Q: The target is 7,8-dihydroneopterin aldolase from Bacteroidota, and the binder is an antibody Fv, with heavy-chain residues marked H: and light-chain residues L:, each chain numbered straight through from its first residue.

Target sequence: MVTIKLKQLRFFAHHGLYEEERKVSNEFIVDLEVAFESSIAVIKKMNETINYIKLYELVKADMLQTTDLIETLAMKISNNIHESYPRVKKVSILITKKYPPVINFSGNVAVSYVKEY

Starting design: VH: EVQLVESGGGLVQPGGSLRLSCAASGFTDKNTVNHWVRQAPGKGLEWVASINMFTEEAYYADSVKGRFTISADTSKNTAYLQMNSLRAEDTAVYYCARGPRGYYPGSHRVFGYWGQGTLVTVSS VL: DIQMTQSPSSLSASVGDRVTITCRASQSIGNYLAWYQQKPGKAPKLLIYSASTLQSGVPSRFSGSRSGTDFTLTISSLQPEDFATYYCQQYYSGSLALTFGQGTKVEIK

Here is the predicted structure of the unmutated complex.
């Protein structure tokens, strides 16, 4: 099993249900792990692995579409990755909303989603 | 208005080669999958190969692995099927297809839009 | 590969009849099943995806259902334009290969 990790992907977006979250751009951090099985002893060519630039573009496309729940966003990203790379066996994604601008909350909130295919 | 137009069919001898093209128009989504599905005369449908136009991931039916190669020219929104070492059982109408509109689980693997088909005849 | 066993291979029916076509998967595929209609000399047309969801523009007399690995296409009241061959197709996420049933020809009685 080979795992490709994209760490600390930074986005600014308006995800959330609260009006304050929709008015201002919030910082989101995405950590992604994508696992696949290699049928060869040593990977040497791009078509034997998964292009991490293409993975980033898939994440970016979903992160740019405002979504009510970050749980939904995490599930959507995971499913879109597997649809685009059906040989993927496992996706692990962590989406962190940095300091959401809501009353009576101070800190970060994160959703972790793990899907086996 | 979405269109898929196949071309490149014809008569070829066993062991020969042929290249099919599928030109797509009216599609705006770069992350789409182009499929080839064939139908031998009087027979049912058989999936042949698929390529994701964005990732270029390619998949093949066991009956064509090692003989057929699917490829994409994303700038022309066109997919190609290079068919080598052709056999009589490869004789069929070859359709290209793409998924339906909308995003849902598995939508890339459902055949929502179809071309008109192009006939490939493998005969001495 | 996942085999799709479709039955019957053919049937004869009259306009107005209720028609039922069955497709069985060789393993669990969830709701990853589509139905197609094909008329002679034409490309197939998608009718149903996700086992039971009607494709846009398809008449409501068509319906799909699932019970375990058994899938059913039903035409509630057969119309003259429904005489065609019907195919099921699995698109299960755990399989790279896509497979069709062998088809069911619906003919005028």
């Amino acid at each position: 099993m080979v795992t490709i990790k994209l760490k600390q992907l930074r986005f600014f977006a308006h995800h959330g249900l609260y009006e304050e979250e929709r008015k201002v751009s919030n910082e989101f951090i995405v950590d992604l792990e994508v696992a696949f099985e290699s049928s060869i002893a040593v990977i040497k060519k791009m078509n034997e692995t998964i292009n991490y630039i293409k993975l980033y573009e898939l994440v970016k496309a979903d992160m740019l579409q405002t979504t009510d729940l970050i749980e939904t966003l995490a599930m959507k990203i995971s499913n879109n990755i597997h649809e685009s790379y059906p040989r993927v066996k496992k996706v692990s994604i962590l989406i962190t909303k940095k300091y959401p601008p809501v009353i009576n909350f101070s800190g970060n909130v994160a959703v972790s989603y793990v899907k086996e295919y | 208005e979405v269109q898929l137009v196949e071309s490149g069919g014809g008569l070829v001898q066993p062991g020969g080669s042929l290249r099919l093209s599928c030109a797509a128009s009216g599609f705006t989504d770069k992350n789409t999958v182009n499929h080839w599905v064939r139908q031998a005369p009087g027979k049912g449908l058989e999936w042949v190969a698929s390529i994701n136009m964005f990732t270029e991931e390619a998949y093949y039916a066991d009956s064509v692995k090692g003989r057929f190669t699917i490829s994409a020219d994303t700038s022309k929104n066109t997919a190609y099927l290079q068919m080598n070492s052709l056999r009589a059982e490869d004789t069929a109408v070859y359709y290209c297809a793409r998924g339906p509109r909308g995003y849902y689980p598995g939508s890339h693997r459902v055949f929502g839009y179809w071309g008109q088909g192009t006939l490939v005849t493998v005969s001495s | 590969d996942i085999q799709m066993t479709q039955s019957p291979s053919s049937l004869s029916a009259s306009v107005g009849d209720r028609v039922t076509i069955t497709c069985r998967a060789s393993q669990s595929i969830g709701n990853y099943l589509a139905w197609y209609q094909q008329k002679p000399g034409k490309a197939p047309k998608l009718l149903i995806y996700s086992a039971s969801t009607l494709q846009s523009g398809v008449p409501s007399r068509f319906s799909g259902s699932r019970s375990g690995t058994d899938f059913t296409l039903t035409i509630s009241s057969l119309q003259p334009e429904d005489f065609a061959t019907y195919y099921c197709q699995q698109y299960y996420s755990g399989s790279l290969a896509l497979t069709f049933g062998q088809g069911t020809k619906v003919e005028i009685k």

Every structure and ranking here is computed, not measured, so real binding could turn out differently. The first edit is H:T55Y. What does the threonine do, and how does tyrosine fare?

A: H:Thr55 sits in CDR-H2. Its side chain hydrogen-bonds to the backbone of the target's Ser84 and packs against Ser84 and Tyr85. With tyrosine there, the design ranks far lower, and the starting design stays the incumbent. The model finds no placement it trusts, so no new contacts can be read. A likely reason is size: tyrosine is much bulkier than threonine at a spot already in close contact with the target.

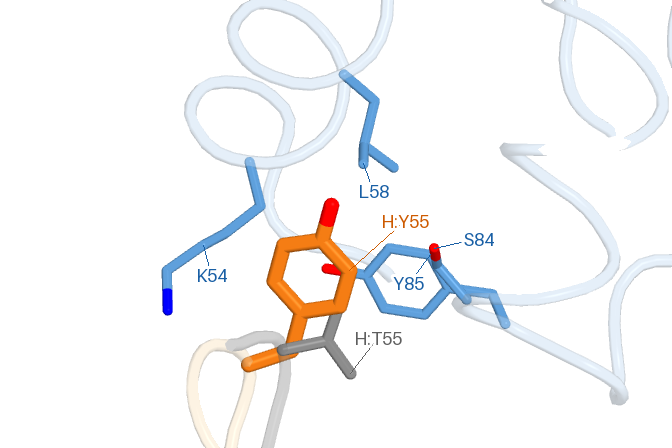
Close-up of H:T55Y laid onto the earlier design's pose, with the old side chain in gray, the new one in orange and the target's Lys54, Leu58, Ser84 and Tyr85 in blue. Throughout, dashed lines are the polar contacts of just the one model drawn; some don't hold up in repeat predictions, and the text doesn't count them.

Q: Next is H:N34V, in CDR-H1. Does that asparagine touch the target?

A: Not steadily. H:Asn34 has no lasting contact with the target in the incumbent. Even so, the valine version ranks far lower, and the incumbent stands. Its predicted pose is too uncertain to interpret. The contacts don't explain this; valine does remove a polar side chain, which may matter within the antibody itself.

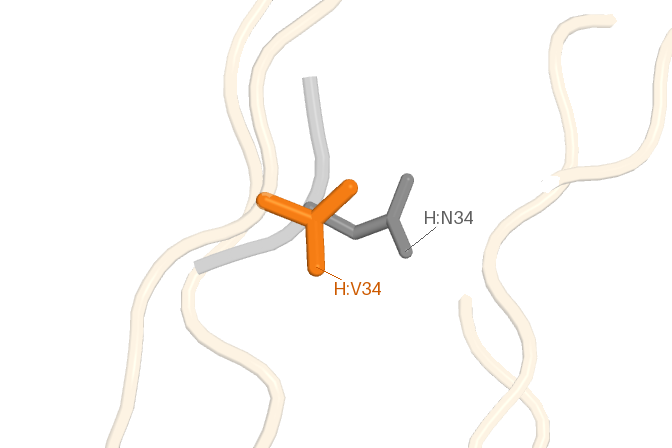
Close-up of H:N34V, with no target residue near enough to be drawn.

Q: Now the light chain: L:L96Y, in CDR-L3.

A: L:Leu96 packs on the target's Pro86, one greasy surface against another. Tyrosine sends the design far lower in the ranking, so leucine is kept. The prediction no longer settles on a binding arrangement. Tyrosine is larger and carries a polar hydroxyl, and perhaps the space beside Pro86 suits a compact, purely hydrophobic side chain better.

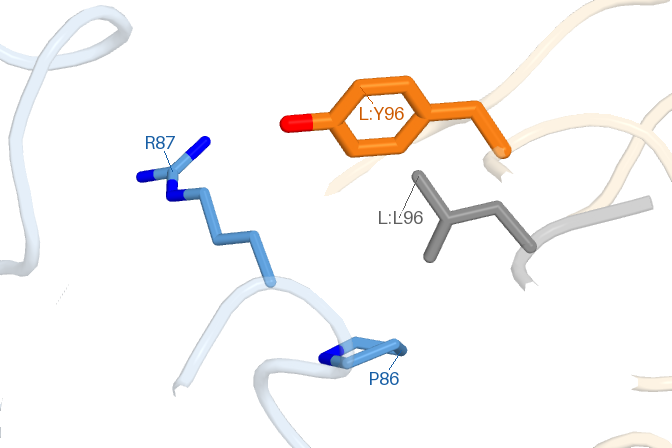
Close-up of L:L96Y, with the target's Pro86 and Arg87.

Q: Three edits arrive together: H:N52Y/E57W/P105L. What do the old residues contribute?

A: H:Glu57, in CDR-H2, contributes most: it packs on the target's Tyr85 and forms a salt bridge with Arg87. H:Asn52, also in CDR-H2, makes only slight contact with Ser84, and H:Pro105, in CDR-H3, only grazes Glu83. The triple edit ranks far lower and is dropped, with no dependable pose to examine. Tryptophan has no charge to pair with Arg87, which may contribute, but this design can't separate the three edits.

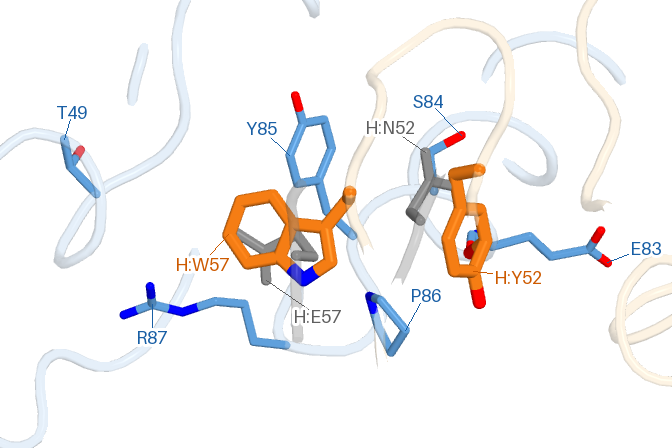
Close-up of H:E57W and H:N52Y, with the target's Thr49, Glu83, Ser84, Tyr85, Pro86 and Arg87.

Q: Back to position 55, this time with a small acidic residue: H:T55D.

A: The threonine is still in place in the incumbent, with its side-chain hydrogen bond to the backbone of Ser84 and its packing on Ser84 and Tyr85. Aspartate also ranks far lower, and the incumbent holds. Again the model can't place the binder with confidence. Bulk is a poor explanation this time, since aspartate is close to threonine in size. The added negative charge is the more likely problem, with the target's acidic Glu83 next in sequence to Ser84.

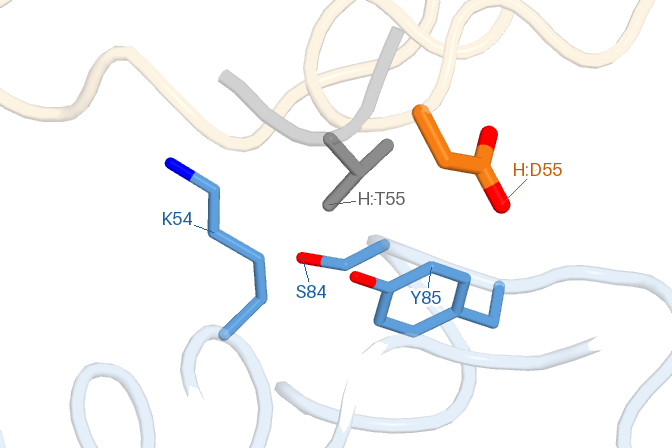
Close-up of H:T55D, with the target's Lys54, Ser84 and Tyr85.

Q: H:E57M changes position 57 alone. What is at stake?

A: The same two contacts as before: packing on Tyr85 and the salt bridge with Arg87. The methionine design ranks far lower, so glutamate remains. No trustworthy complex is predicted. Methionine is flexible and can still pack, but it is uncharged and can't form a salt bridge. The likely reading is that the negative charge facing Arg87 matters here.

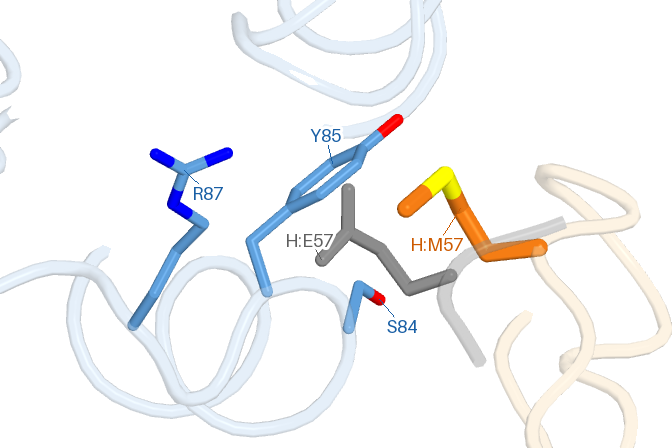
Close-up of H:E57M, with the target's Ser84, Tyr85 and Arg87.

Q: Another group of three: H:N52L/R109S with L:L96I.

A: H:Arg109, in CDR-H3, forms a salt bridge with the target's Glu83. L:Leu96 packs on Pro86, and H:Asn52 lightly meets Ser84. Together the edits rank far lower, and the incumbent is unchanged. The pose is left unresolved. Serine can't replace arginine's positive charge, so losing that salt bridge is a plausible factor, though the blame can't be divided among the three.

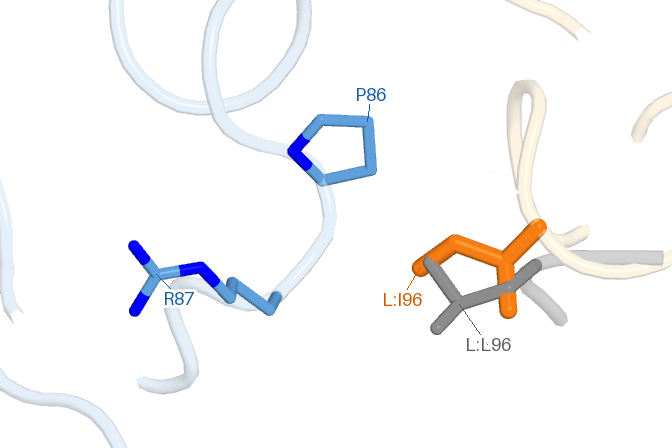
Close-up of L:L96I laid onto the earlier design's pose, with the target's Pro86 and Arg87.

Q: H:F54S trades a large aromatic for a small polar residue. What does the phenylalanine hold?

A: H:Phe54, in CDR-H2, packs on the target's Lys54, Glu57 and Leu58, and its backbone hydrogen-bonds to Lys54. The serine design ranks far lower and isn't carried forward. The model offers no reliable interface for it. Serine is too small to cover the surface that phenylalanine covers, which probably costs much of the packing.

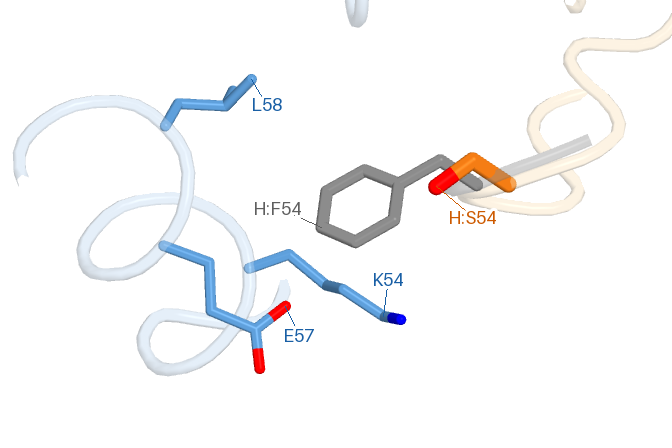
Close-up of H:F54S, with the target's Lys54, Glu57 and Leu58.

Q: What about a larger aromatic at 54, alongside two other edits: H:N31L/F54W/Y59D?

A: H:Asn31, in CDR-H1, hydrogen-bonds to Ser84. H:Phe54 has the packing just described, and H:Tyr59, in CDR-H2, packs on Pro86. The combination ranks far lower, leaving the incumbent in place, and its binding mode can't be called. Leucine can't make the side-chain hydrogen bond that asparagine can, and aspartate is a poor stand-in for an aromatic against proline. Whether tryptophan alone would be tolerated stays open.

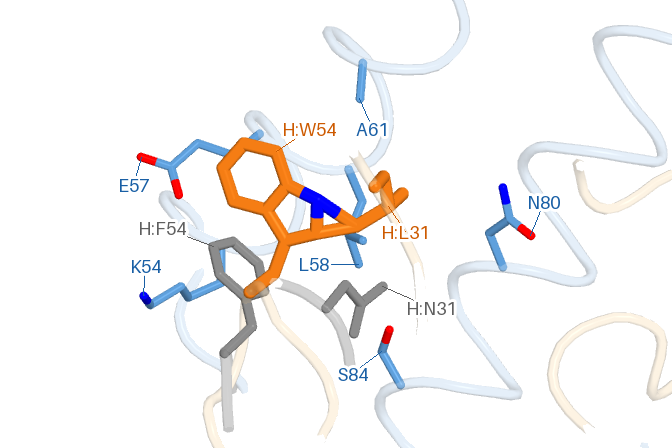
Close-up of H:F54W and H:N31L, with the target's Lys54, Glu57, Leu58, Ala61, Asn80 and Ser84.

Q: Then H:T55S/G106R/H108Y, which touches both CDR-H2 and CDR-H3.

A: H:Thr55 keeps its role at Ser84 and Tyr85. In CDR-H3, the backbone of H:Gly106 hydrogen-bonds to Glu83, and H:His108 has faint contact with Glu83 and Ser84. This design ranks far lower too, and nothing is adopted. No firm pose emerges. Arginine is very large where glycine had no side chain at all, so crowding is possible, but the edits weren't tested apart.

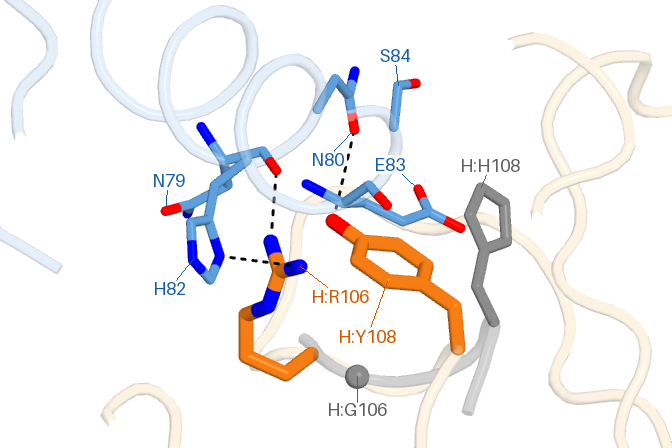
Close-up of H:G106R and H:H108Y, with the target's Asn79, Asn80, His82, Glu83 and Ser84.

Q: H:V33T is a single edit in CDR-H1. Does the valine meet the target?

A: It makes no steady contact. With threonine, the design ranks higher and becomes the new incumbent. H:Thr33 itself only brushes Glu83. The clearer gains are elsewhere: H:Asn52 now packs on Ser84, while H:Tyr103, in CDR-H3, packs on Lys76 and hydrogen-bonds to Asn79. Threonine is about valine's size but polar, which may suit a place near a charged glutamate. How it leads to the contacts farther off isn't clear.

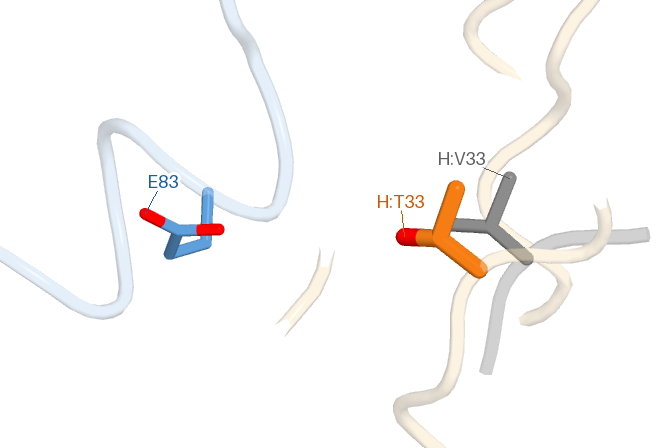
Close-up of H:V33T, with the target's Glu83.

Q: From that incumbent, H:P100K puts a charged residue in CDR-H3. What was the proline doing?

A: Nothing steady against the target. The lysine design ranks higher and replaces the incumbent, yet H:Lys100 makes no steady contact either. Around it, H:Tyr103 now reaches Asn79 through a backbone hydrogen bond in place of its earlier one, and the backbone hydrogen bond from L:Ser93 to His82 disappears. That mixed exchange doesn't account for the gain. Replacing rigid proline may let the loop settle differently, but that is only a guess.

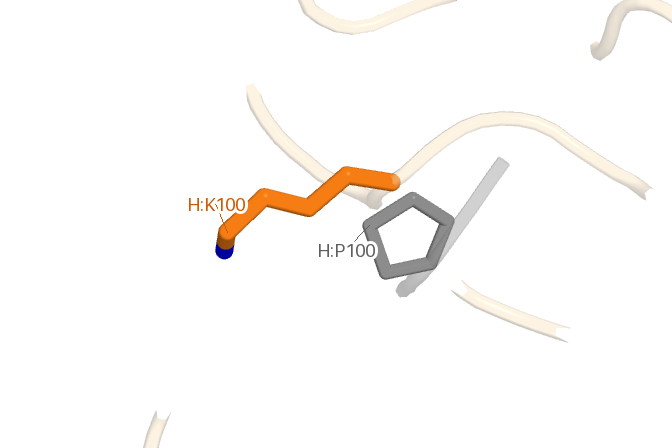
Close-up of H:P100K, with no target residue near enough to be drawn.

Q: H:N52D changes the asparagine that now packs on Ser84. Is the swap tolerated?

A: The two side chains are nearly the same size, but the aspartate design ranks far lower, and H:Asn52 stays in the incumbent. The predicted complex loses its definition. The main difference is a negative charge, probably unwelcome close to the target's Glu83.

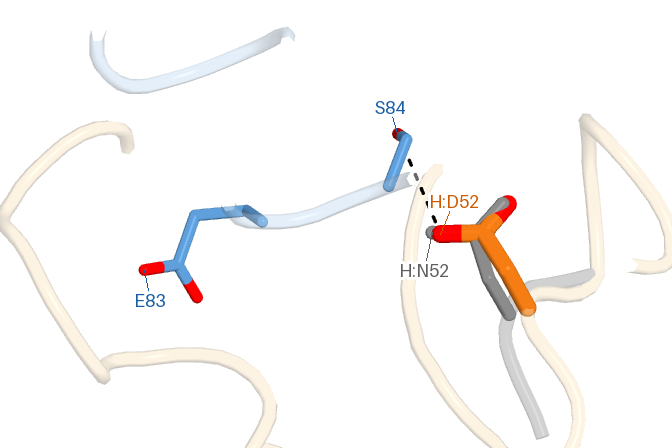
Close-up of H:N52D, with the target's Glu83 and Ser84.

Q: Now H:Y59N/H108F with L:G30S. What do these positions do beforehand?

A: H:Tyr59 packs on Pro86. H:His108 packs on Glu83 and hydrogen-bonds to it through its backbone. L:Gly30, in CDR-L1, has no steady contact. The triple edit ranks higher and is the new incumbent. H:Phe108 keeps both of the histidine's contacts, H:Asn59 retains only a faint touch on Pro86, and L:Ser30 still meets nothing steadily. The listed contacts show a loss and no gain, so they don't explain the improvement, and no single edit can claim it.

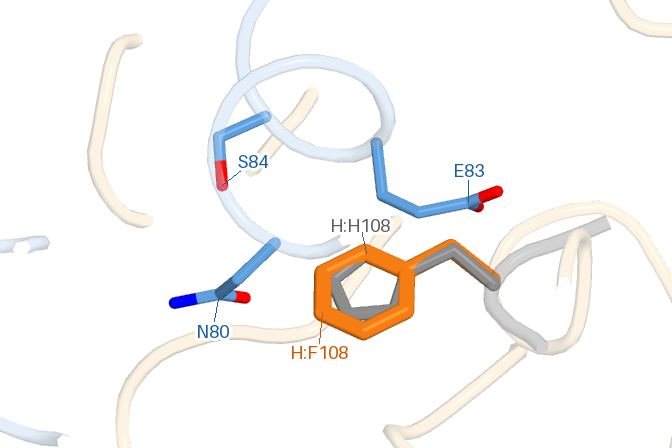
Close-up of H:H108F, with the target's Asn80, Glu83 and Ser84.

Q: Which design is the best overall?

A: That last one, carrying H:V33T, H:Y59N, H:P100K, H:H108F and L:G30S. It ranks far higher than the starting design, and its interface is predicted with confidence.

Final design: VH: EVQLVESGGGLVQPGGSLRLSCAASGFTDKNTTNHWVRQAPGKGLEWVASINMFTEEANYADSVKGRFTISADTSKNTAYLQMNSLRAEDTAVYYCARGKRGYYPGSFRVFGYWGQGTLVTVSS VL: DIQMTQSPSSLSASVGDRVTITCRASQSISNYLAWYQQKPGKAPKLLIYSASTLQSGVPSRFSGSRSGTDFTLTISSLQPEDFATYYCQQYYSGSLALTFGQGTKVEIK

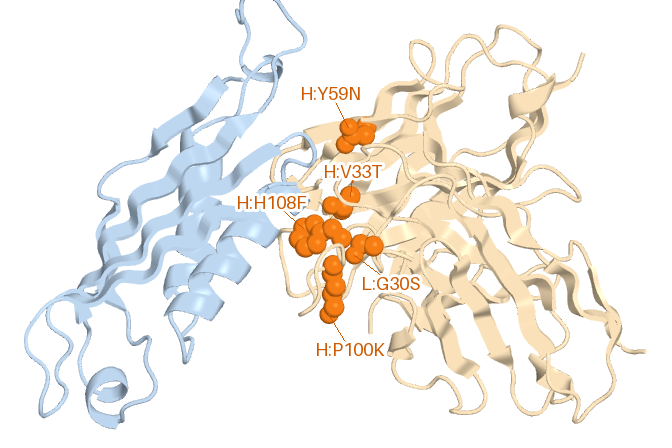
The whole final complex, with the target in pale blue, the binder in pale orange and the side chains that differ from the start as orange spheres.

Q: So what does this target want from a binder?

A: The predictions favor a CDR-H2 that keeps its shape and chemistry. Position H:54 wants a broad aromatic, phenylalanine, over Lys54, Glu57 and Leu58; serine fails alone, and tryptophan was tried only in a losing group. H:55 wants a small, uncharged side chain that can hydrogen-bond, as threonine does with the backbone of Ser84. Tyrosine and aspartate each fail there, while serine is untested alone. H:57 wants glutamate, to pair with Arg87 and pack on Tyr85. H:52 wants neutral, polar asparagine against Ser84, not aspartate.

Around the target's Glu83, the predictions favor positive or neutral groups. H:Arg109 forms a salt bridge with it, and the backbones of H:Gly106 and H:Phe108 hydrogen-bond to it. H:Arg101 likewise pairs with Asp62 in the final design. H:Asn31 supplies a hydrogen bond to Ser84, and L:Leu96 a compact hydrophobic contact on Pro86, where tyrosine fails.

Avoid adding negative charge beside Ser84, removing a charged partner, or forcing bulk into H:55. Residues without target contacts deserve care as well: H:N34V ranks far lower, while H:V33T and H:P100K each rank higher, and contacts alone would not have foretold any of the three.